# Mutating a nanobody against a Pseudorhodobacter polyketide cyclase family protein

The target was a Pseudorhodobacter protein of the polyketide cyclase/dehydrase and lipid transport family, or possibly one domain of it. The site took in parts of its helices, strands and adjoining loops.

Target sequence: MKLTAKEDIEAPIAFVNAVLTDFETWERAAMRRGADVERTDRMPALGVGMEWKVAFTFRGKTRKLNIKLASMLAEQSLGFDVMSKPAEAVFGIEMAEMGPRRTRIVLTMELKPRTLAARLFLQSLKLAKAKVNRRFTLRLSQLCAGVEDRYRNREKV

Starting nanobody: QLQLVESGGGLVQPGGSLRLSCEASGFTIGSYAMGWYRQAPGKQRELVAFITIRGRTDYADSVKGRFTISRDNAKNTVYLQMNSLRPEDTAIYYCATINGIIDDLEGQEDYWGKGTPVTVSS

The predicted pose of the binder on its target:
Amino acid sequence: MKLTAKEDIEAPIAFVNAVLTDFETWERAAMRRGADVERTDRMPALGVGMEWKVAFTFRGKTRKLNIKLASMLAEQSLGFDVMSKPAEAVFGIEMAEMGPRRTRIVLTMELKPRTLAARLFLQSLKLAKAKVNRRFTLRLSQLCAGVEDRYRNREKV
Amino acid sequence: QLQLVESGGGLVQPGGSLRLSCEASGFTIGSYAMGWYRQAPGKQRELVAFITIRGRTDYADSVKGRFTISRDNAKNTVYLQMNSLRPEDTAIYYCATINGIIDDLEGQEDYWGKGTPVTVSS
């Protein structure tokens, strides 16, 4: 199952890239929203091969994900491999310069089931694909608004 | 019946300390990220401290270094130790689950306490 969404951010691409690659800030933001996020790689610098272990609660049960940064091209794209027991996903962020203070973001997510039960669940979820994609688009809009707010509030010459 | 009950609030002088407790019944507190929120009169409710499922903690800048959140899974209780209290800490303090990642999905519910008032005044 593939999801996609796009939206423009009123900020320069260099700023957008810096915010999107500020993974420590994203880790703290996720924890404020109830996820337990922990780096599991030993890399000394930001780059491909960074890994996270994520735990969160859904319907009273702890759910776990492993995330790996699989590709990174500055001011162009980020690719993440996401692994869990029932499913895996490839999550992509693409950036394109649309003007000196305008950047287009395209999010993509491709879900692949790892178990028979997950396959049956994803088949039922395809019947509501429009609803799922609207939620995906809403999350992108929230992300873009946050980046714009950081740009407006940077308060520097 | 699922509930969170706060206790330990009260009147304290500036520079004093209080320890808030939040006991859960009807569910296992260790299966949730937990937070302490506060709301002063005329202000928005704010998250002041949280503890994740695996026990990681963080704090609002205004209370960092003075407040400590902790959890005792055997007692099904979350605590907020508040030291060096200031008049600006005066508020009603609430304990709650934090489910913001997937809070709009079917069967996902937030649990909130009724709150315990804290007044810091000479």
């Amino acid at each position: 199952m593939k999801l996609t969404a796009k939206e423009d951010i009123e900020a320069p691409i260099a700023f957008v890239n810096a915010v999107l690659t500020d993974f420590e800030t994203w880790e703290r933001a996720a924890m404020r929203r109830g996820a337990d996020v922990e780096r599991t790689d030993r890399m000394p610098a930001l780059g491909v091969g960074m890994e996270w272990k994520v735990a969160f609660t859904f319907r009273g049960k702890t759910r776990k994900l492993n995330i790996k940064l699989a590709s990174m091209l500055a001011e162009q794209s980020l690719g993440f491999d996401v692994m869990s027991k029932p499913a895996e996903a490839v999550f992509g962020i693409e950036m394109a310069e649309m003007g000196p203070r305008r950047t287009r973001i395209v999010l993509t997510m491709e879900l692949k089931p790892r178990t028979l039960a997950a396959r049956l669940f994803l088949q039922s979820l395809k019947l509501a694909k429009a609803k799922v994609n609207r939620r995906f688009t809403l999350r992108l809009s929230q992300l873009c608004a946050g980046v714009e707010d950081r740009y407006r509030n940077r308060e520097k010459v | 019946q699922l509930q969170l009950v706060e206790s330990g609030g009260g009147l304290v002088q500036p520079g004093g300390s209080l320890r808030l407790s939040c006991e859960a019944s009807g569910f296992t507190i260790g299966s949730y990220a937990m937070g302490w929120y506060r709301q002063a009169p005329g202000k928005q409710r704010e998250l002041v401290a949280f503890i994740t499922i695996r026990g990681r903690t963080d704090y609002a800048d205004s209370v960092k270094g003075r407040f400590t959140i902790s959890r005792d899974n055997a007692k099904n209780t979350v605590y907020l130790q508040m030291n060096s209290l200031r008049p600006e800490d005066t508020a009603i303090y609430y304990c709650a689950t934090i489910n913001g990642i997937i809070d709009d999905l079917e069967g996902q519910e937030d649990y909130w306490g009724k709150g315990t008032p804290v007044t810091v005044s000479s």

All structures and binding outcomes here were computed, and none was measured. Numbering is sequential along each chain and follows no antibody scheme. Each mutant was built from, and compared with, the best design so far, called the baseline.

## Gly100Ala

The nanobody carrying Gly100Ala, in CDR3, underperformed the baseline in predicted binding. Neither could be placed reliably on the target, so no contact explained the drop.

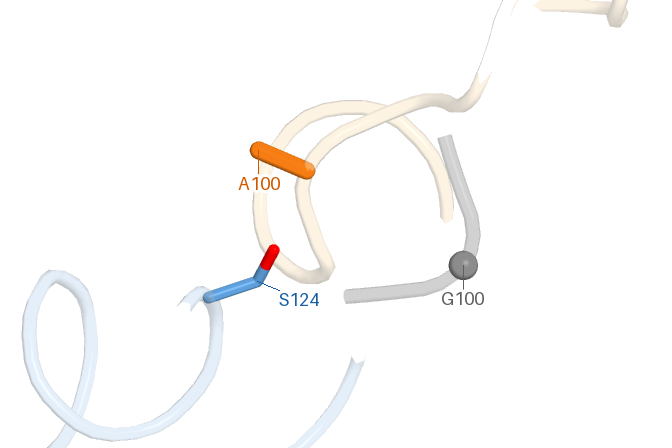
Gly100Ala and target Ser124, with the old binder laid onto the new pose (old side chain gray, new orange, target residues blue). In every panel, a dashed line is a polar contact in that particular model; the discussion ignores those that don't recur across predictions.

## Ser31Asn

For Ser31Asn, in CDR1, predicted binding was higher. The nanobody now had a well-defined pose, in which Asn31 hydrogen-bonded to target Thr62 and, through its backbone, to target Thr57. The longer amide may have reached a partner that serine could not. This mutant became the baseline.

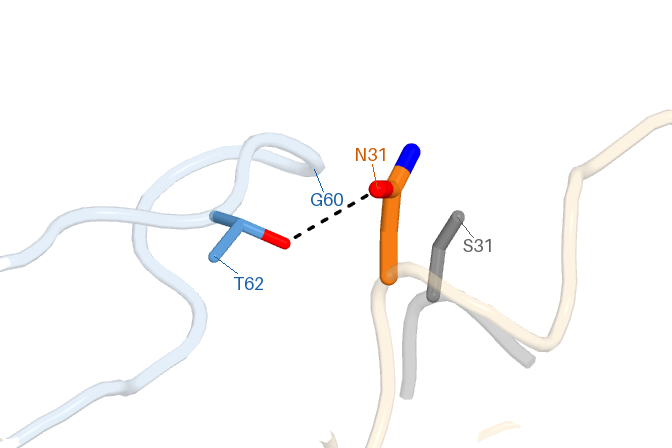
Ser31Asn with target Gly60 and Thr62.

## Ile53Asp

Built on that baseline, Ile53Asp was predicted to be a far weaker binder. In CDR2, Ile53 had rested against target Ala55, Phe56 and Thr62, whereas the mutant had no dependable pose. Burying a carboxylate on this mostly nonpolar patch was probably costly.

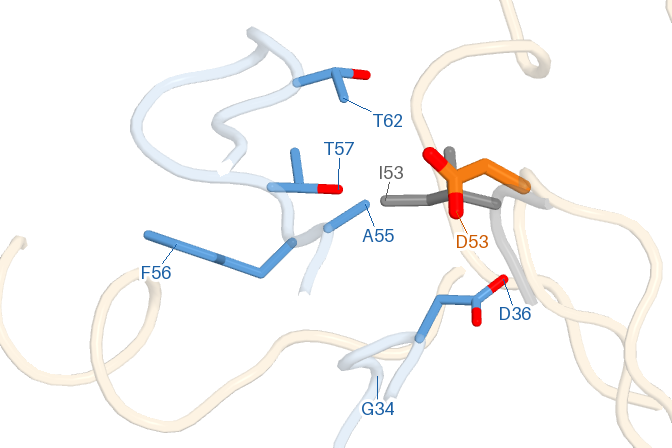
Ile53Asp laid onto the earlier pose, with target Ala55, Phe56 and Thr62.

## Ala33Lys

The prediction for Ala33Lys was much worse binding. Ala33 of CDR1 had fitted against target Gly34, and with lysine no clear pose emerged. Glycine lets a neighbor approach the backbone closely, which likely left no room for a long side chain.

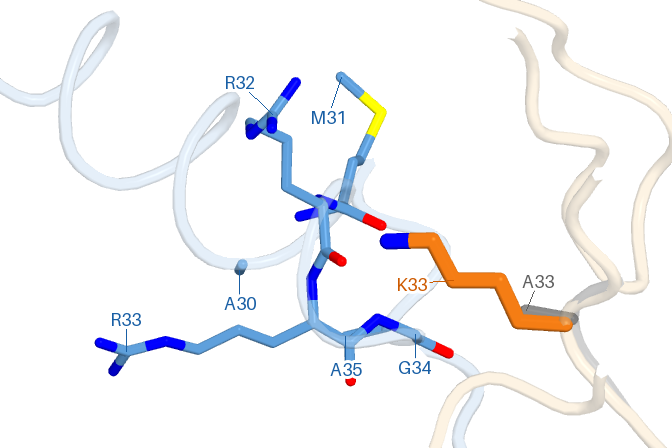
Ala33Lys laid onto the earlier pose, with target Ala30 through Ala35.

## Gln108Ser

Next to the baseline, Gln108Ser was predicted to bind far worse. Gln108 in CDR3 had hydrogen-bonded to the backbone of target Thr57 and Arg59. Serine was presumably too short to span that gap, and the mutant's placement became uncertain.

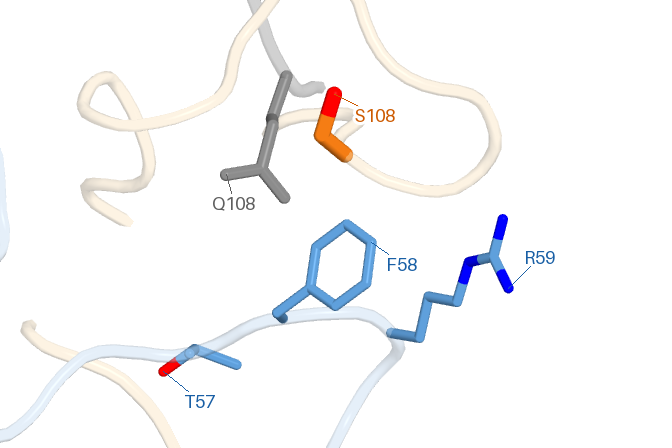
Gln108Ser with target Thr57, Phe58 and Arg59.

## Gly100Met

Gly100Met sent computed affinity sharply down. Gly100 had shared a backbone-to-backbone hydrogen bond with target Arg33, while the mutant lacked a reliable pose. Since even alanine had ranked below glycine, this part of CDR3 may have needed glycine's small size or unusual backbone angles.

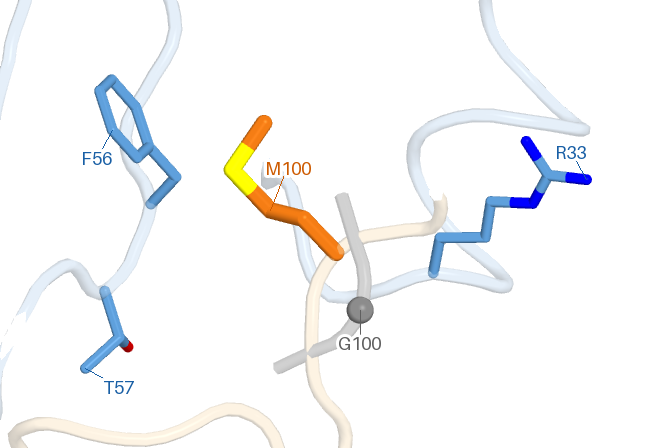
Gly100Met laid onto the earlier pose, with target Arg33, Phe56 and Thr57.

## Asn99Trp

The nanobody carrying Asn99Trp fell far short of the baseline in predicted binding. Asn99 in CDR3 had only grazed target Arg33 and Thr57, yet tryptophan left the pose unresolved. The large ring may have crowded the interface or reshaped the loop.

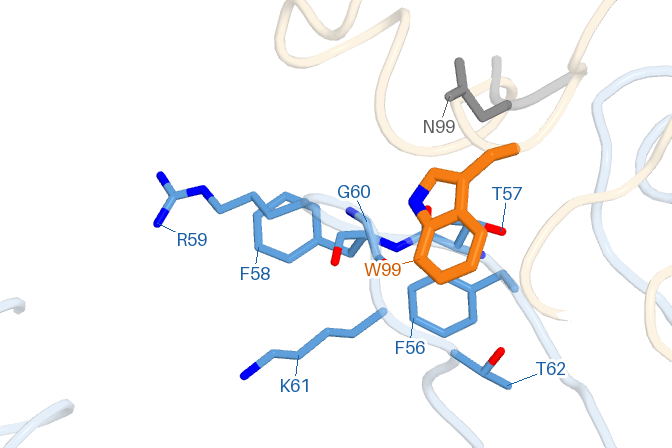
Asn99Trp laid onto the earlier pose, with target Phe56 through Thr62.

## Arg54Tyr

For Arg54Tyr, in CDR2, modelled binding was higher. Arg54 had formed a salt bridge with target Asp36 but also sat near the positive charge of target Lys53. Tyrosine gave up the bridge, kept the backbone hydrogen bond and packing with Asp36, and exchanged contact with Lys53 for target Ala55. Less repulsion and the new packing plausibly outweighed the lost ion pair. The mutation joined Ser31Asn in the baseline.

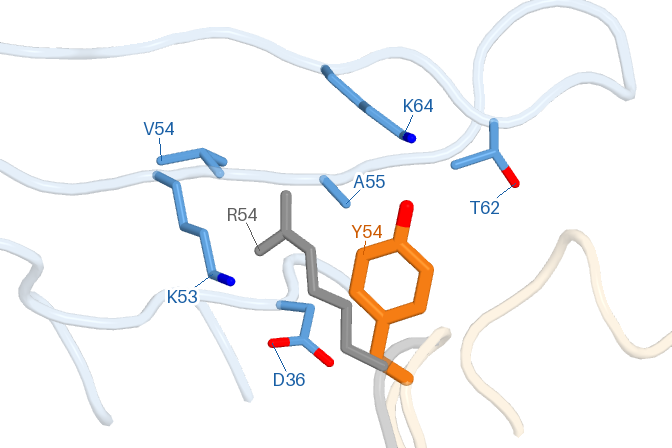
Arg54Tyr with target Asp36, Lys53 and Ala55.

## Asn99Asp

Made from the updated baseline, Asn99Asp was the weaker predicted binder by a wide margin. It had no trustworthy pose, which Asn99's slight contacts with target Arg33 and Thr57 did not explain. Aspartate is about the size of asparagine, so bulk could not account for both results here. Perhaps the amide helped hold CDR3 in shape.

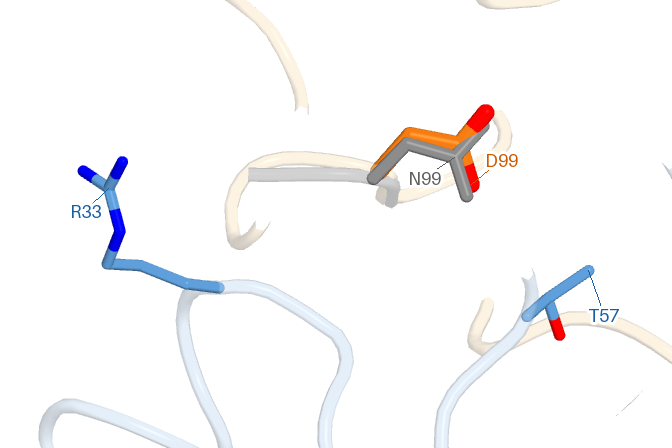
Asn99Asp with target Arg33 and Thr57.

## Ile101Gly

The prediction for Ile101Gly was worse binding. Ile101 in CDR3 had lain against target Ala30, Arg33 and Ala35, with a backbone-to-backbone hydrogen bond to Arg33. Glycine merely brushed target Arg33 and Arg139. Binder Asp103 also lost its salt bridge to target Arg139, and binder Gln108 its contacts with target Thr57 and Phe58, suggesting that the wider loop had loosened.

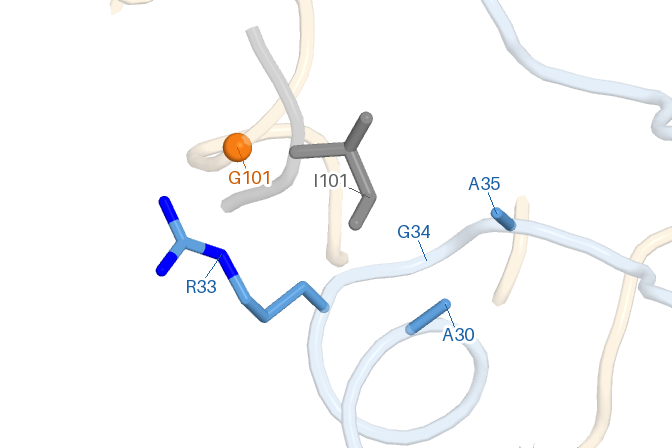
Ile101Gly with target Ala30, Arg33, Gly34 and Ala35.

## Ile53Asp beside Tyr54

Next to the baseline that now carried Tyr54, Ile53Asp was again predicted to bind far worse. Isoleucine's packing against target Ala55, Phe56 and Thr62 gave way to an uncertain pose, so the new neighbor did not rescue aspartate.

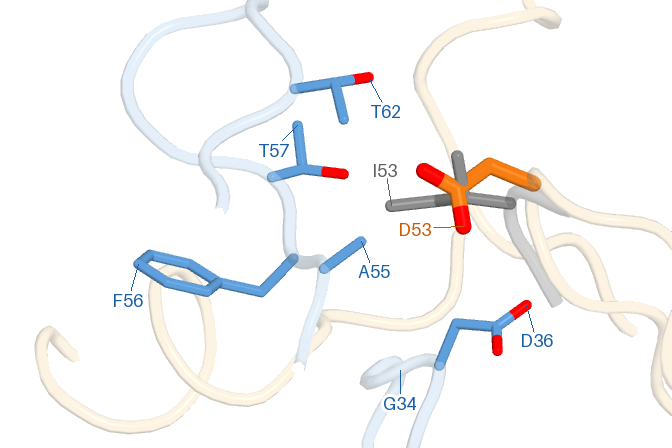
Ile53Asp superposed on the earlier pose, with target Asp36, Ala55, Phe56 and Thr62.

## Ile53Phe

Ile53Phe brought computed affinity steeply down. Isoleucine had fitted the same three target residues, but phenylalanine yielded no convincing pose. Together with the aspartate results, this suggested that the patch needed isoleucine's shape as well as its nonpolar character.

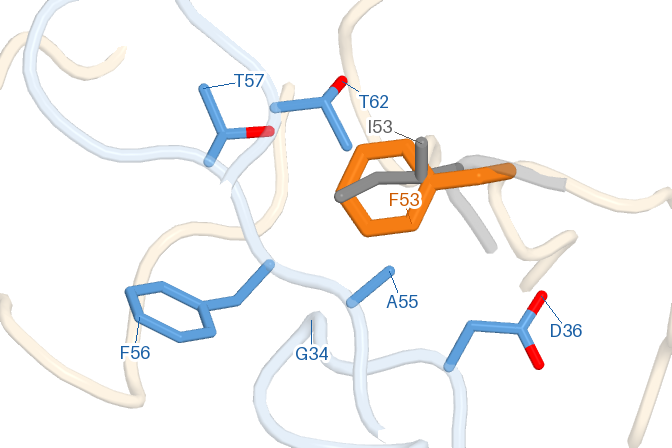
Ile53Phe with target Ala55, Phe56 and Thr62.

## Glu106Leu

The nanobody carrying Glu106Leu outperformed the baseline in predicted binding. This CDR3 position traded a salt bridge with target Lys131 for hydrophobic contact with target Phe58 and Leu125.

Other contacts shifted too. Binder Asp103 gained packing against target Phe58 and a hydrogen bond to the backbone of target Arg59, and binder Asp104 paired with target Arg135. Binder Gly100 and Ile101 lost their backbone hydrogen bonds to target Arg33, and Ile101 its packing there. Covering nonpolar surface, along with the new polar contacts, probably more than repaid these losses. The mutation was carried forward.

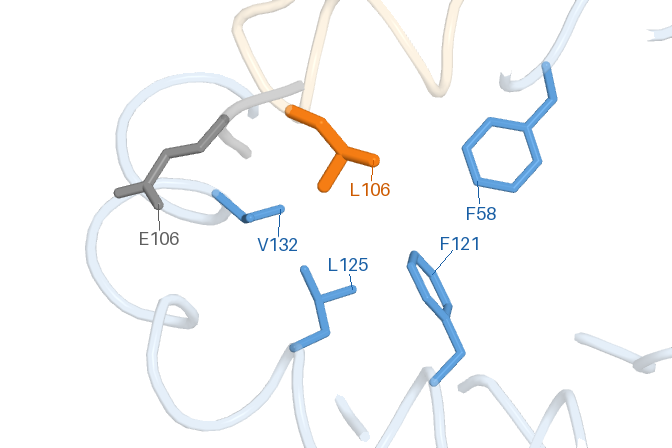
Glu106Leu with target Phe58, Phe121, Leu125 and Val132, the old binder laid onto the new pose.

## Asn31Asp

For Asn31Asp, predicted binding was roughly steady. Aspartate kept the backbone hydrogen bond to target Thr57, the packing against target Lys61 and the hydrogen bond to target Thr62. A bond to the target backbone at Thr62 replaced one at Gly60, apparently an even trade. The baseline kept Asn31.

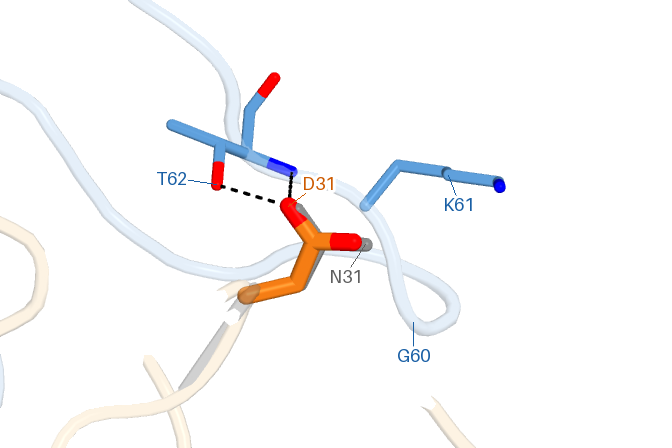
Asn31Asp with target Gly60, Lys61 and Thr62.

## Asn31Leu

Built from the same baseline, Asn31Leu was predicted to be a far weaker binder. Of Asn31's contacts, only the backbone hydrogen bond to target Thr57 survived. Binder Tyr32 also lost touch with target Gly60, although binder Ile53 gained a backbone hydrogen bond to target Asp36. Leucine is similar in size to asparagine and aspartate, so its missing polar group was the likely cause.

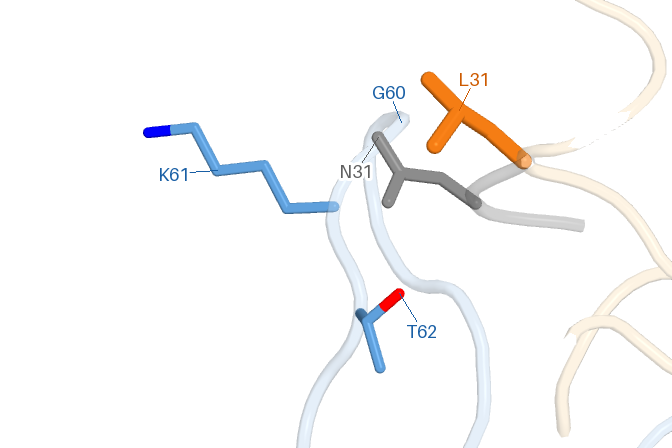
Asn31Leu with target Gly60, Lys61 and Thr62.

## Ser31Asn/Arg54Tyr/Glu106Leu

The best design overall carried Ser31Asn/Arg54Tyr/Glu106Leu. It was predicted to bind far better than the start and had a confidently modelled interface.

Final sequence: QLQLVESGGGLVQPGGSLRLSCEASGFTIGNYAMGWYRQAPGKQRELVAFITIYGRTDYADSVKGRFTISRDNAKNTVYLQMNSLRPEDTAIYYCATINGIIDDLLGQEDYWGKGTPVTVSS

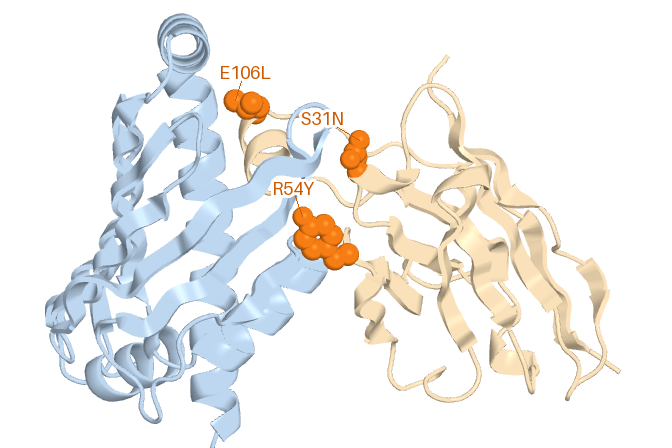
The final complex, target pale blue and binder pale orange, with the Ser31Asn/Arg54Tyr/Glu106Leu side chains as orange spheres.

## What this target wants from a binder

In CDR1, the predictions favored asparagine or aspartate at position 31, hydrogen-bonding around target Thr62, and small Ala33 against target Gly34. In CDR2, they favored aliphatic Ile53 against target Phe56 and Thr62, and neutral, aromatic Tyr54 against target Asp36 and Ala55. Binder Phe50, Thr52 and Arg56, never varied, also touched target Met31, with the latter two bonding to target Asp36.

In CDR3, they favored hydrophobic Leu106 against target Phe58 and Leu125. Binder Ile102 and Leu105 added packing, while acidic Asp104 paired with target Arg135 and Arg139. Binder Asn99, Gly100, Ile101 and Gln108 were not prominent in the final interface, yet every replacement tried on earlier baselines lowered predicted binding.

The changes to avoid, by these predictions, were leucine at 31, lysine at 33, aspartate or phenylalanine at 53, tryptophan or aspartate at 99, added bulk at 100, and shortened side chains at 101 or 108.